Reading substitutions in a nanobody against a transcriptional regulator

The target is a winged helix-turn-helix transcriptional regulator from Nitrospirota, possibly a single domain of it, and its sequence is: MLLGRRGTMRRVSLTPQQCAKMLRLIGDNTRFRIVQTLLSREQCVGDLVRIVKTSQPHVSHHLRVLREAGLVQGIREGQRIWYRLAPAVQEHLTGTKGEALDFGCCKISFSRTALVAKS
The binder is a nanobody, numbered straight along the chain, and the starting working design is: QVQLQESGGGLVQAGGSLRLSCAASGSTSGIYSEGWYRQAPGKQRELVAAITSVDLTFYANSVKGRFTISRDNAANTVYLQMNSLKPEDTAVYYCNVQKSGEGGSTEPYWGQGTQVTVSS
Everything below, the structures as well as the verdicts on binding, is computed by a prediction model, and none of it has been tested at the bench.

The first mutant carries the substitution Y59->F. Bottom line on Y59->F: predicted binding is about unchanged, so the working design stays as it is. Residue 59 sits in CDR2, where the binder's tyrosine rests against S13 in a loop of the target. Phenylalanine keeps the aromatic ring but drops the hydroxyl, and its contact thins to light touches on the target's S13 and E91. Elsewhere, the binder's S100 picks up a hydrogen bond to the target's R67. The likely reading is that the tyrosine's hydroxyl does little work here.

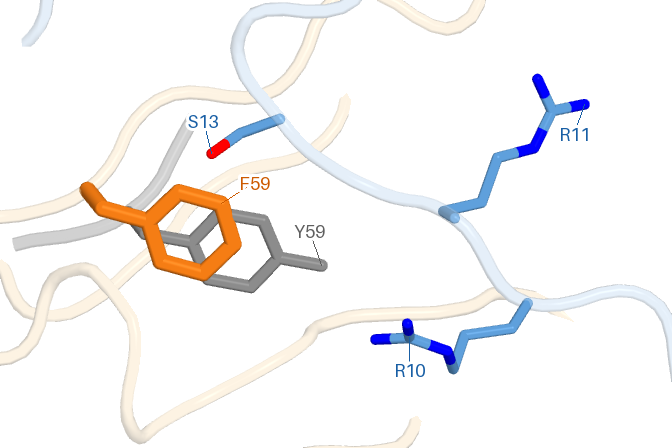
Y59->F on the binder, with the old side chain in gray, the new one in orange, and the target's R10, R11 and S13 in blue. Here and below, any dashes link polar atoms that lie close in one sampled model; the text follows the consensus of the predictions, so the two can differ.

The second mutant carries T52->S, also in CDR2. The T52->S variant is predicted to bind the target about as well, and the working design is kept. The binder's T52 uses its side chain to hydrogen-bond the backbone of the target's A69, and it also lies against A69 and G70, where a helix gives way to a loop. Serine keeps the hydrogen bond and the contact with A69 but loses the one with G70. Serine is threonine without a methyl group, so the result probably means that the hydroxyl matters more here than the methyl.

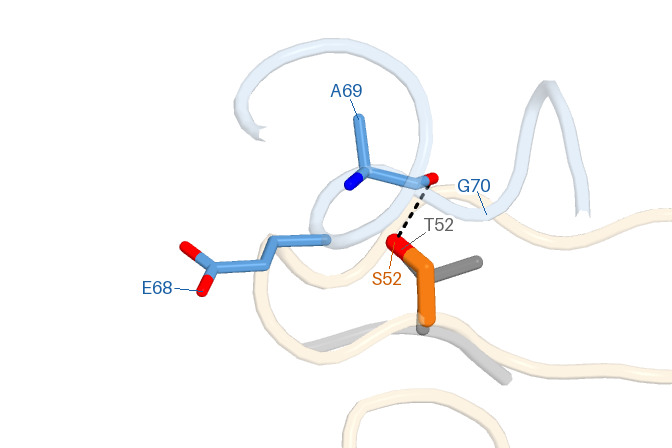
T52->S on the binder, beside the target's E68, A69 and G70.

The next mutant returns to residue 59 with Y59->Q. The Y59->Q variant of this binder is predicted to be no different from the working design in binding, so nothing is carried forward. The tyrosine's contact with the target's S13 gives way to faint touches on S13 and H92. Glutamine is polar and has no ring, yet the prediction hardly moves. Together with the phenylalanine result, this suggests that the position lies at the edge of the interface and asks little of its side chain.

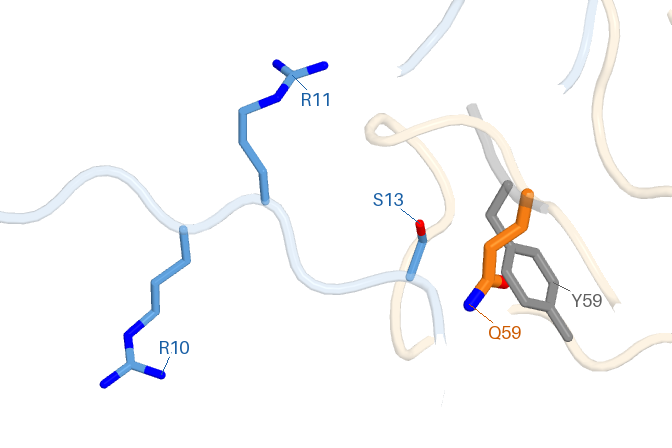
Y59->Q on the binder, beside the target's R10, R11 and S13.

The next mutant carries Y32->M, in CDR1. Bottom line on Y32->M: improved predicted binding, and methionine is carried forward into the working design. The binder's tyrosine lies against R67 and E68, near the end of a target helix, and methionine lies against the same two residues. One contact is even lost elsewhere, a hydrogen bond from the backbone of the binder's G104 to the target's Y83. Methionine is slimmer and more flexible than tyrosine, but the listed contacts do not explain the gain.

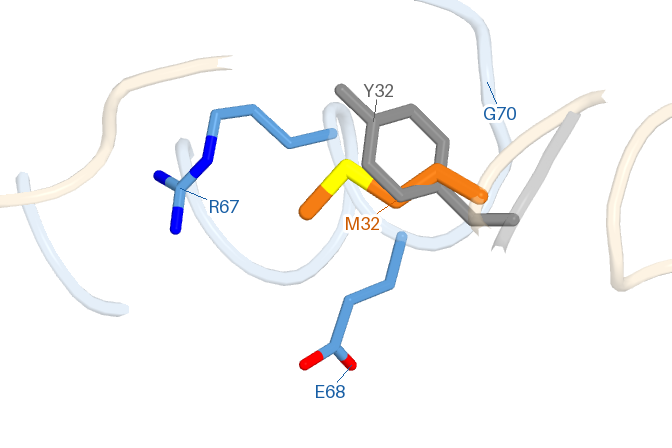
Y32->M on the binder, beside the target's R67, E68 and G70.

The next mutant carries D55->T/L56->M, two neighbors in CDR2. The D55->T/L56->M variant is predicted to bind the target far worse, and both changes are dropped. The binder's D55 hydrogen-bonds the target's Q18 through its backbone, and threonine still does. L56 lies against the target's Q18 and K21, and methionine reaches further, adding L14 and M22. What disappears is the hydrogen bond from the side chain of the binder's T52 to the backbone of A69. Threonine also removes a negative charge close to the target's positive K21, which may hurt. The two substitutions are not separated, so neither can be blamed alone, but extra contacts clearly do not guarantee a better prediction.

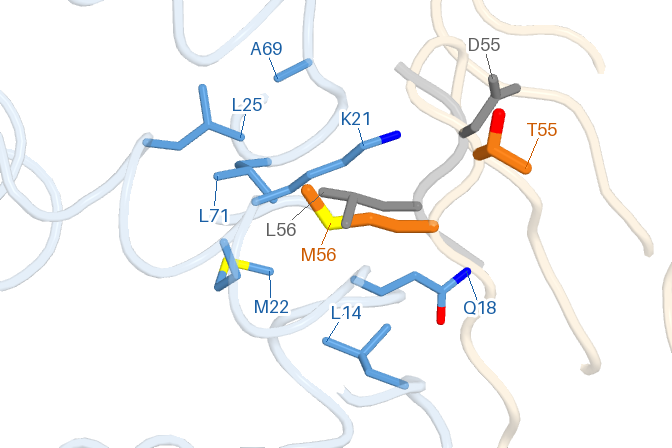
D55->T and L56->M on the binder, beside the target's L14, Q18, K21, M22, L25, A69 and L71.

The next mutant carries F58->L/S100->R, one change in CDR2 and one in CDR3. The F58->L/S100->R variant of this binder is predicted to be stronger than the working design, and both changes are carried forward. The binder's F58 sits among the target's M22, A88, V89, H92 and F103, a largely greasy patch. Leucine stays in that patch, giving up M22 and V89 and gaining L14. S100 has no steady contact beforehand, while arginine forms a salt bridge with the target's E68. The backbone of the binder's N61 also gains a hydrogen bond to E91, and T52 loses its contact with A69 while keeping its hydrogen bond there. Opposite charges meeting at E68 offer a plausible reason for the gain, but the pair alone cannot show how the credit divides.

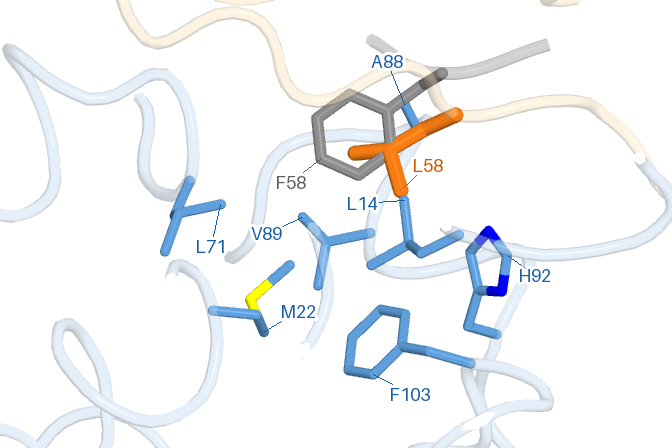
F58->L on the binder, beside the target's L14, M22, L71, A88, V89, H92 and F103.

The next mutant carries S53->Y/S105->G, spanning CDR2 and CDR3. Bottom line on S53->Y/S105->G: much poorer predicted binding, and the working design is unchanged. The side chain of the binder's S53 hydrogen-bonds the backbone of the target's E68, while S105 only grazes G74, R76 and I81. With both substitutions in place, the model no longer settles on a dependable placement against the target, so there are no new contacts to interpret. Tyrosine is far bulkier than serine and may not fit where S53 sits, though the glycine could share the blame.

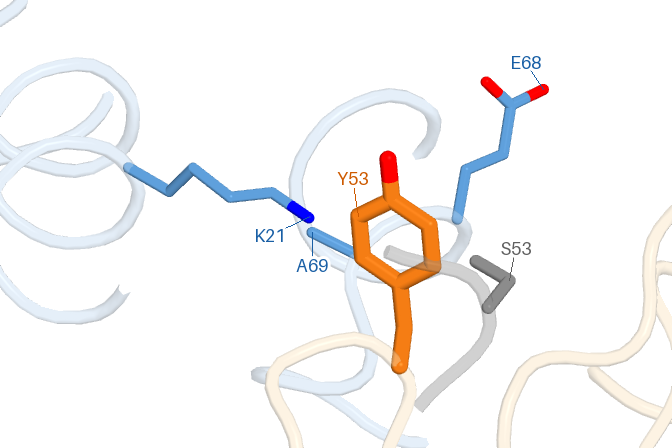
S53->Y on the binder, beside the target's K21, E68 and A69.

The next mutant carries R100->N, revisiting the arginine in CDR3. The R100->N variant is predicted to bind the target worse, so arginine stays. The salt bridge to the target's E68 is gone, and asparagine makes only slight contact with R67 and E68. The backbone of the binder's G104 regains a hydrogen bond to Y83, but this does not make up the difference. Asparagine is shorter and uncharged, so the lost charge pairing is the likely cause. Because this substitution is made alone, it also indicates that arginine contributes to the working design.

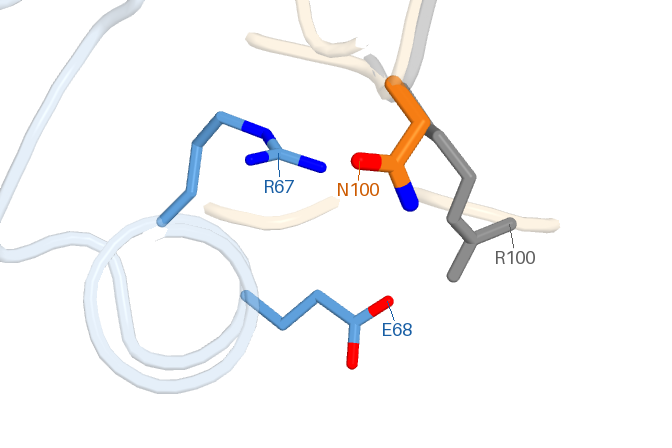
R100->N on the binder, beside the target's R67 and E68.

The next mutant carries L56->T/R100->N. The L56->T/R100->N variant of this binder is predicted to be far weaker than the working design, and neither change is kept. In the working design, the binder's L56 lies against the target's L14, Q18, K21 and M22. Threonine only skims L14, K21 and M22, and asparagine again loses the salt bridge with E68. The backbone hydrogen bond from the binder's N61 to E91 goes as well. R100->N alone costs less than this, so threonine at 56 probably adds harm of its own, perhaps because it is smaller and more polar than leucine.

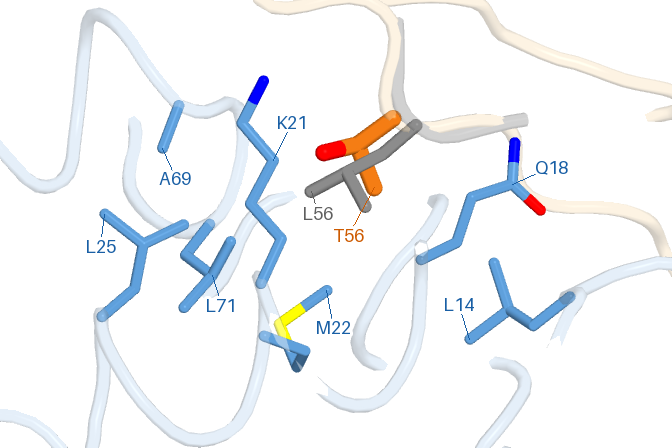
L56->T on the binder, beside the target's L14, Q18, K21, M22, L25, A69 and L71.

The next mutant carries T52->P/E102->P, placing a proline in each of CDR2 and CDR3. Bottom line on T52->P/E102->P: far poorer predicted binding, and the working design stands. The binder's T52 holds the backbone of the target's A69 through its side chain and touches G70, while E102 hydrogen-bonds the target's R76 through its backbone. With the prolines, no reliable placement on the target emerges. Proline is rigid and lacks threonine's hydroxyl, so it is a poor stand-in at 52, but the pair does not reveal which change does the damage.

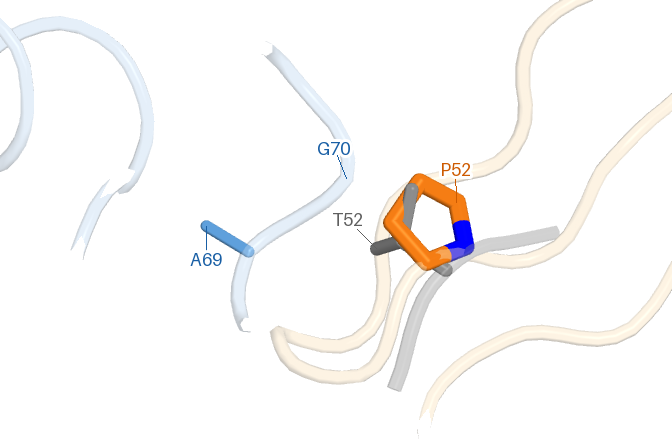
T52->P on the binder, beside the target's A69 and G70.

The next mutant carries L56->V/Y59->E, both in CDR2. The L56->V/Y59->E variant is predicted to bind the target far worse, and both changes are set aside. Valine at 56 still meets the target's L14 and K21 but no longer reaches Q18 or M22. At 59, the tyrosine's light touches on E91 and H92 become equally light touches on V12 and H92. Nearby, the binder's T52 loses its hydrogen bond to the backbone of A69, and V54 loses its contact with K21. Valine is shorter than leucine and may fill the site less well. Glutamate also brings a negative charge near the target's E91, so the blame stays undivided.

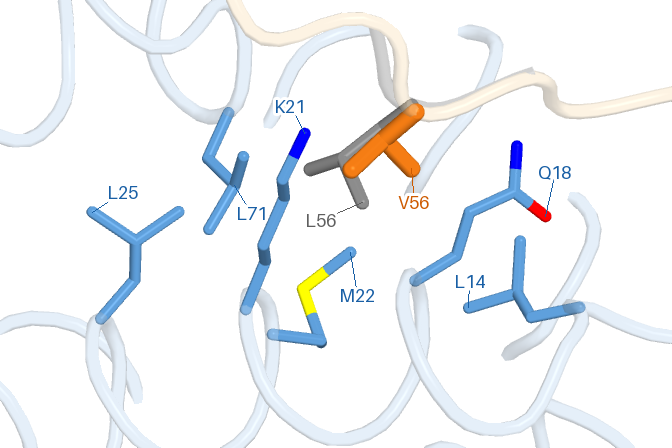
L56->V on the binder, beside the target's L14, Q18, K21, M22, L25 and L71.

The next mutant carries Y59->M. The Y59->M variant of this binder is predicted to be no different from the working design in binding, and tyrosine is retained. Both side chains brush the target's E91 and H92 and do no more. Methionine swaps a ring for a flexible chain without visible effect, in keeping with a position at the rim of the interface.

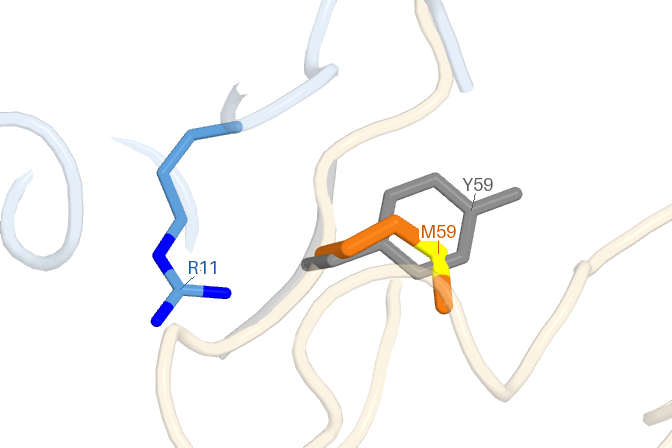
Y59->M on the binder, beside the target's R11.

The next mutant carries V54->I, in the middle of CDR2. Bottom line on V54->I: predicted binding is about unaffected, and valine stays. The backbone of residue 54 keeps its hydrogen bond to the target's K21, and the side chain still lies against A69, though no longer against K21. Around it, the binder's D55 gains a salt bridge with K21 while L56 loses its contact with that lysine. Isoleucine is only one carbon larger than valine and just as greasy, which probably explains why it is tolerated.

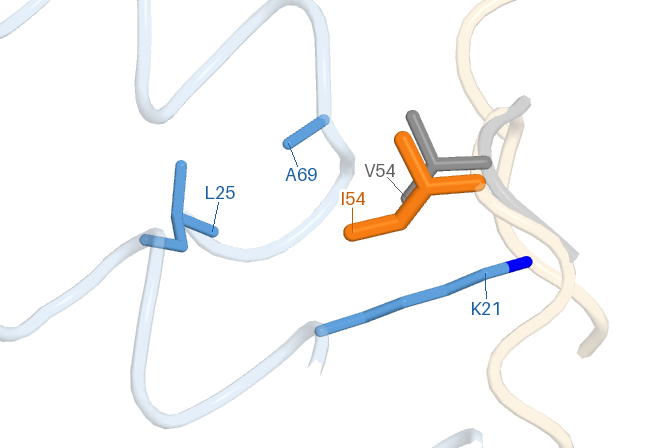
V54->I on the binder, beside the target's K21, L25 and A69.

The next mutant carries T52->V/E102->D. The T52->V/E102->D variant is predicted to bind the target far worse, so neither change is carried forward. As with the prolines, the model finds no dependable placement for either residue. Valine closely matches threonine in size but has no hydroxyl, so it cannot replace the side-chain hydrogen bond to the backbone of the target's A69. That is a plausible cause, although aspartate, shorter than glutamate with the same charge, arrives at the same time.

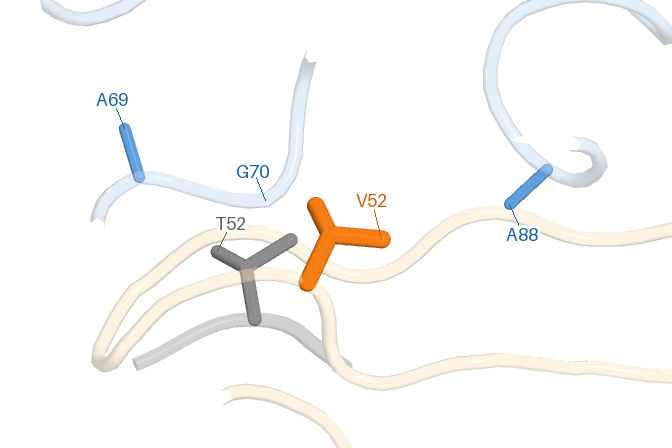
T52->V on the binder, beside the target's A69, G70 and A88.

The next mutant carries M32->H/E102->V, joining CDR1 and CDR3. The M32->H/E102->V variant of this binder is predicted to be about equal to the working design, which is left unchanged. Histidine still lies against the target's R67 and E68 and adds a side-chain hydrogen bond to the backbone of R67. Valine at 102 keeps the backbone hydrogen bond to R76, even though glutamate's charge is gone. The binder's R100, however, loses its salt bridge with E68. Gains and losses may cancel, but the result suggests that the side chain at 102 matters less than the backbone there.

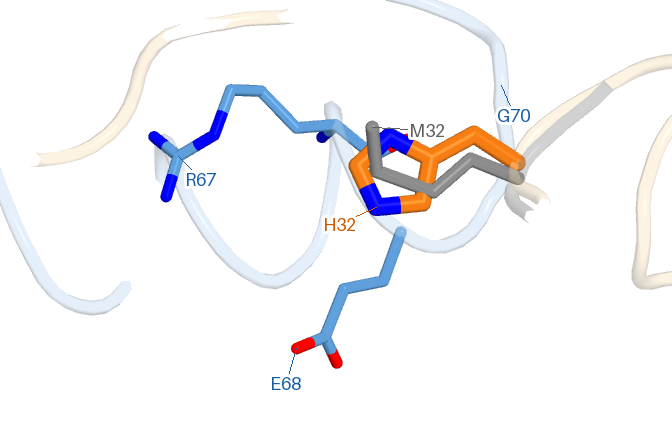
M32->H on the binder, beside the target's R67, E68 and G70.

The next mutant carries Q98->Y, in CDR3. Bottom line on Q98->Y: predicted binding is about the same, and glutamine stays. The binder's glutamine only grazes Q73, on a strand of the target, whereas tyrosine lies firmly against it. The larger aromatic side chain makes more contact, yet the prediction does not improve, perhaps because touching one polar residue at this spot is worth little.

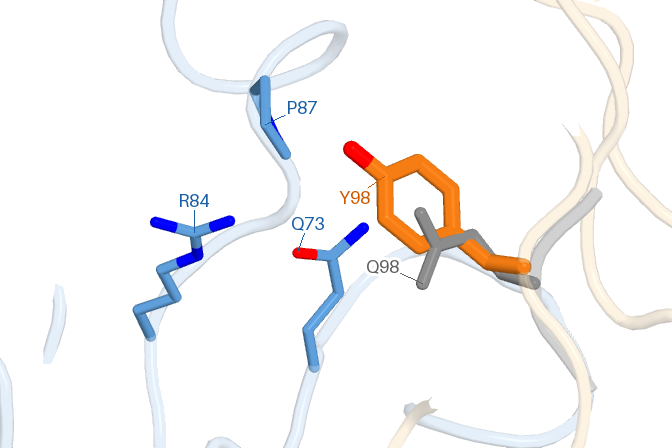
Q98->Y on the binder, beside the target's Q73, R84 and P87.

The next mutant carries T57->Y, in CDR2. The T57->Y variant is predicted to bind the target far worse, and threonine is kept. The binder's threonine uses its side chain to hydrogen-bond the target's Q18. Tyrosine loses that bond and makes only passing contact with L14 and Q18. Tyrosine has a hydroxyl too, so its much greater bulk is the likelier problem. With no other change present, the loss belongs to this substitution.

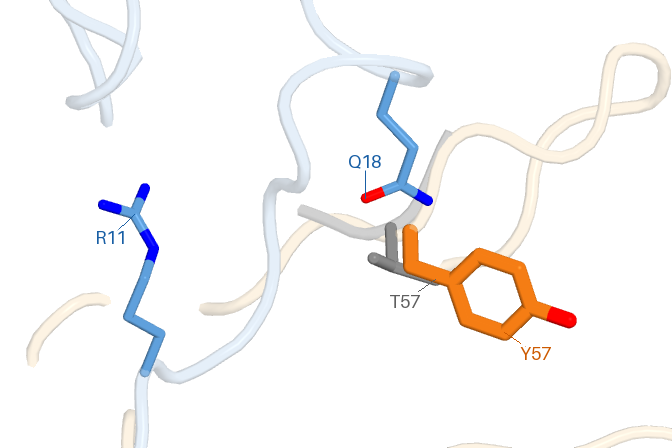
T57->Y on the binder, beside the target's R11 and Q18.

The next mutant carries T52->W/D55->Q. The T52->W/D55->Q variant of this binder is predicted to be far weaker than the working design, and both changes are rejected. The starting contacts are the threonine's side-chain hydrogen bond to the backbone of the target's A69, its touch on G70, and the backbone hydrogen bond from D55 to Q18. None survives in a placement that can be trusted. Tryptophan is much larger than threonine and may simply not fit, while glutamine removes the aspartate's charge. The two effects cannot be told apart.

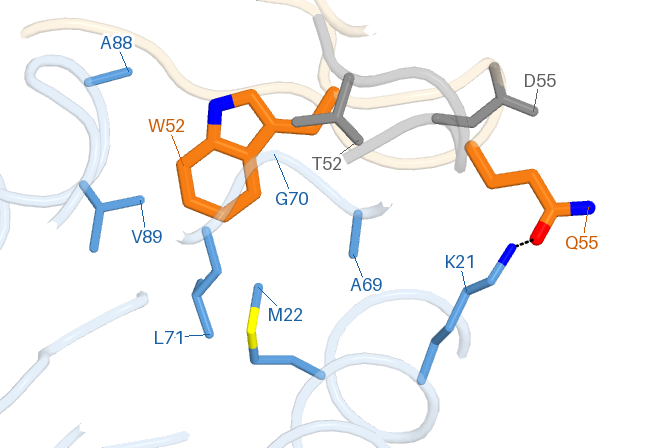
T52->W and D55->Q on the binder, beside the target's K21, M22, A69, G70, L71, A88 and V89.

The next mutant carries T106->V, in CDR3. Bottom line on T106->V: far poorer predicted binding, and threonine remains. The binder's T106 lies against the target's Q73 and hydrogen-bonds the backbone of G74 twice, once through its own backbone and once through its side chain. With valine, the model offers no reliable placement. Valine is close to threonine in size but lacks the hydroxyl, so the lost side-chain hydrogen bond is the likely reason, and here no second substitution clouds the picture.

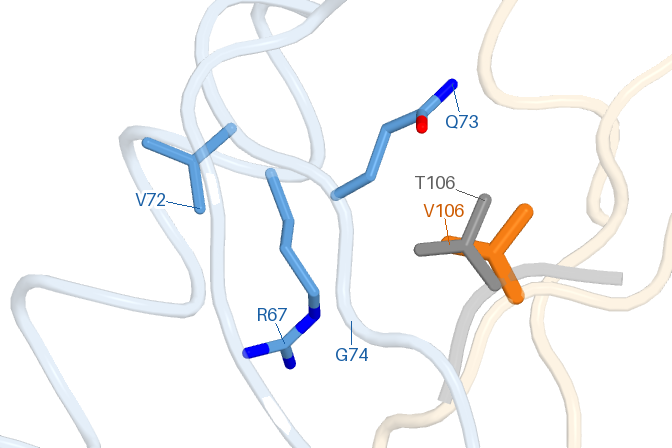
T106->V on the binder, beside the target's R67, V72, Q73 and G74.

The working design at this point is the best of the series. It differs from the start by Y32->M, F58->L and S100->R, and it is predicted to bind far better than the starting design. Its sequence is: QVQLQESGGGLVQAGGSLRLSCAASGSTSGIMSEGWYRQAPGKQRELVAAITSVDLTLYANSVKGRFTISRDNAANTVYLQMNSLKPEDTAVYYCNVQKRGEGGSTEPYWGQGTQVTVSS

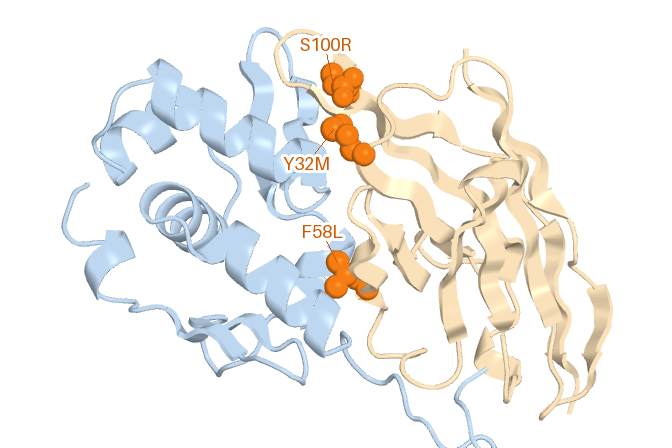
The whole complex, with the target in pale blue, the binder in pale orange, and the side chains that differ from the start, at 32, 58 and 100, as orange spheres.

What do the predictions favor in a binder for this target? Along CDR2, they favor small side chains with a hydroxyl. At 52, serine does as well as threonine, while proline, valine and tryptophan all accompany large losses, though always beside a second change. At 57, threonine suits the target's Q18 and tyrosine does not. At 53, serine reaches the backbone of E68, and the one bulky replacement fails, again in company. In CDR3, T106 is the clearest case for keeping a hydroxyl, facing the backbone of G74.

Greasy side chains suit the patch around the target's L14, M22, A88 and F103. Leucine at 56 looks right in size and character, since methionine, threonine and valine all come with large losses, but each has a partner. Leucine at 58 belongs to an improved pair, without proof of its own share. At 54, valine and isoleucine serve equally well.

Charge counts near the target's E68, where arginine at 100 is favored over asparagine. The visible salt bridge is not the whole story, because one mutant loses it and holds its predicted binding. Aspartate at 55, near K21, is best left alone, as both replacements sit in failed pairs. At 32, methionine is favored over tyrosine for reasons the contacts do not show, and histidine appears acceptable alongside valine at 102. At 102 itself, the backbone bond to R76 seems to matter more than the side chain, and proline is a risk.

Positions 59 and 98 are forgiving and offer little to gain, although glutamate at 59 remains in doubt. The predictions therefore favor protecting the hydroxyls at 52, 57 and 106, keeping leucine at 56 and arginine at 100, and avoiding bulk where a small polar side chain already fits.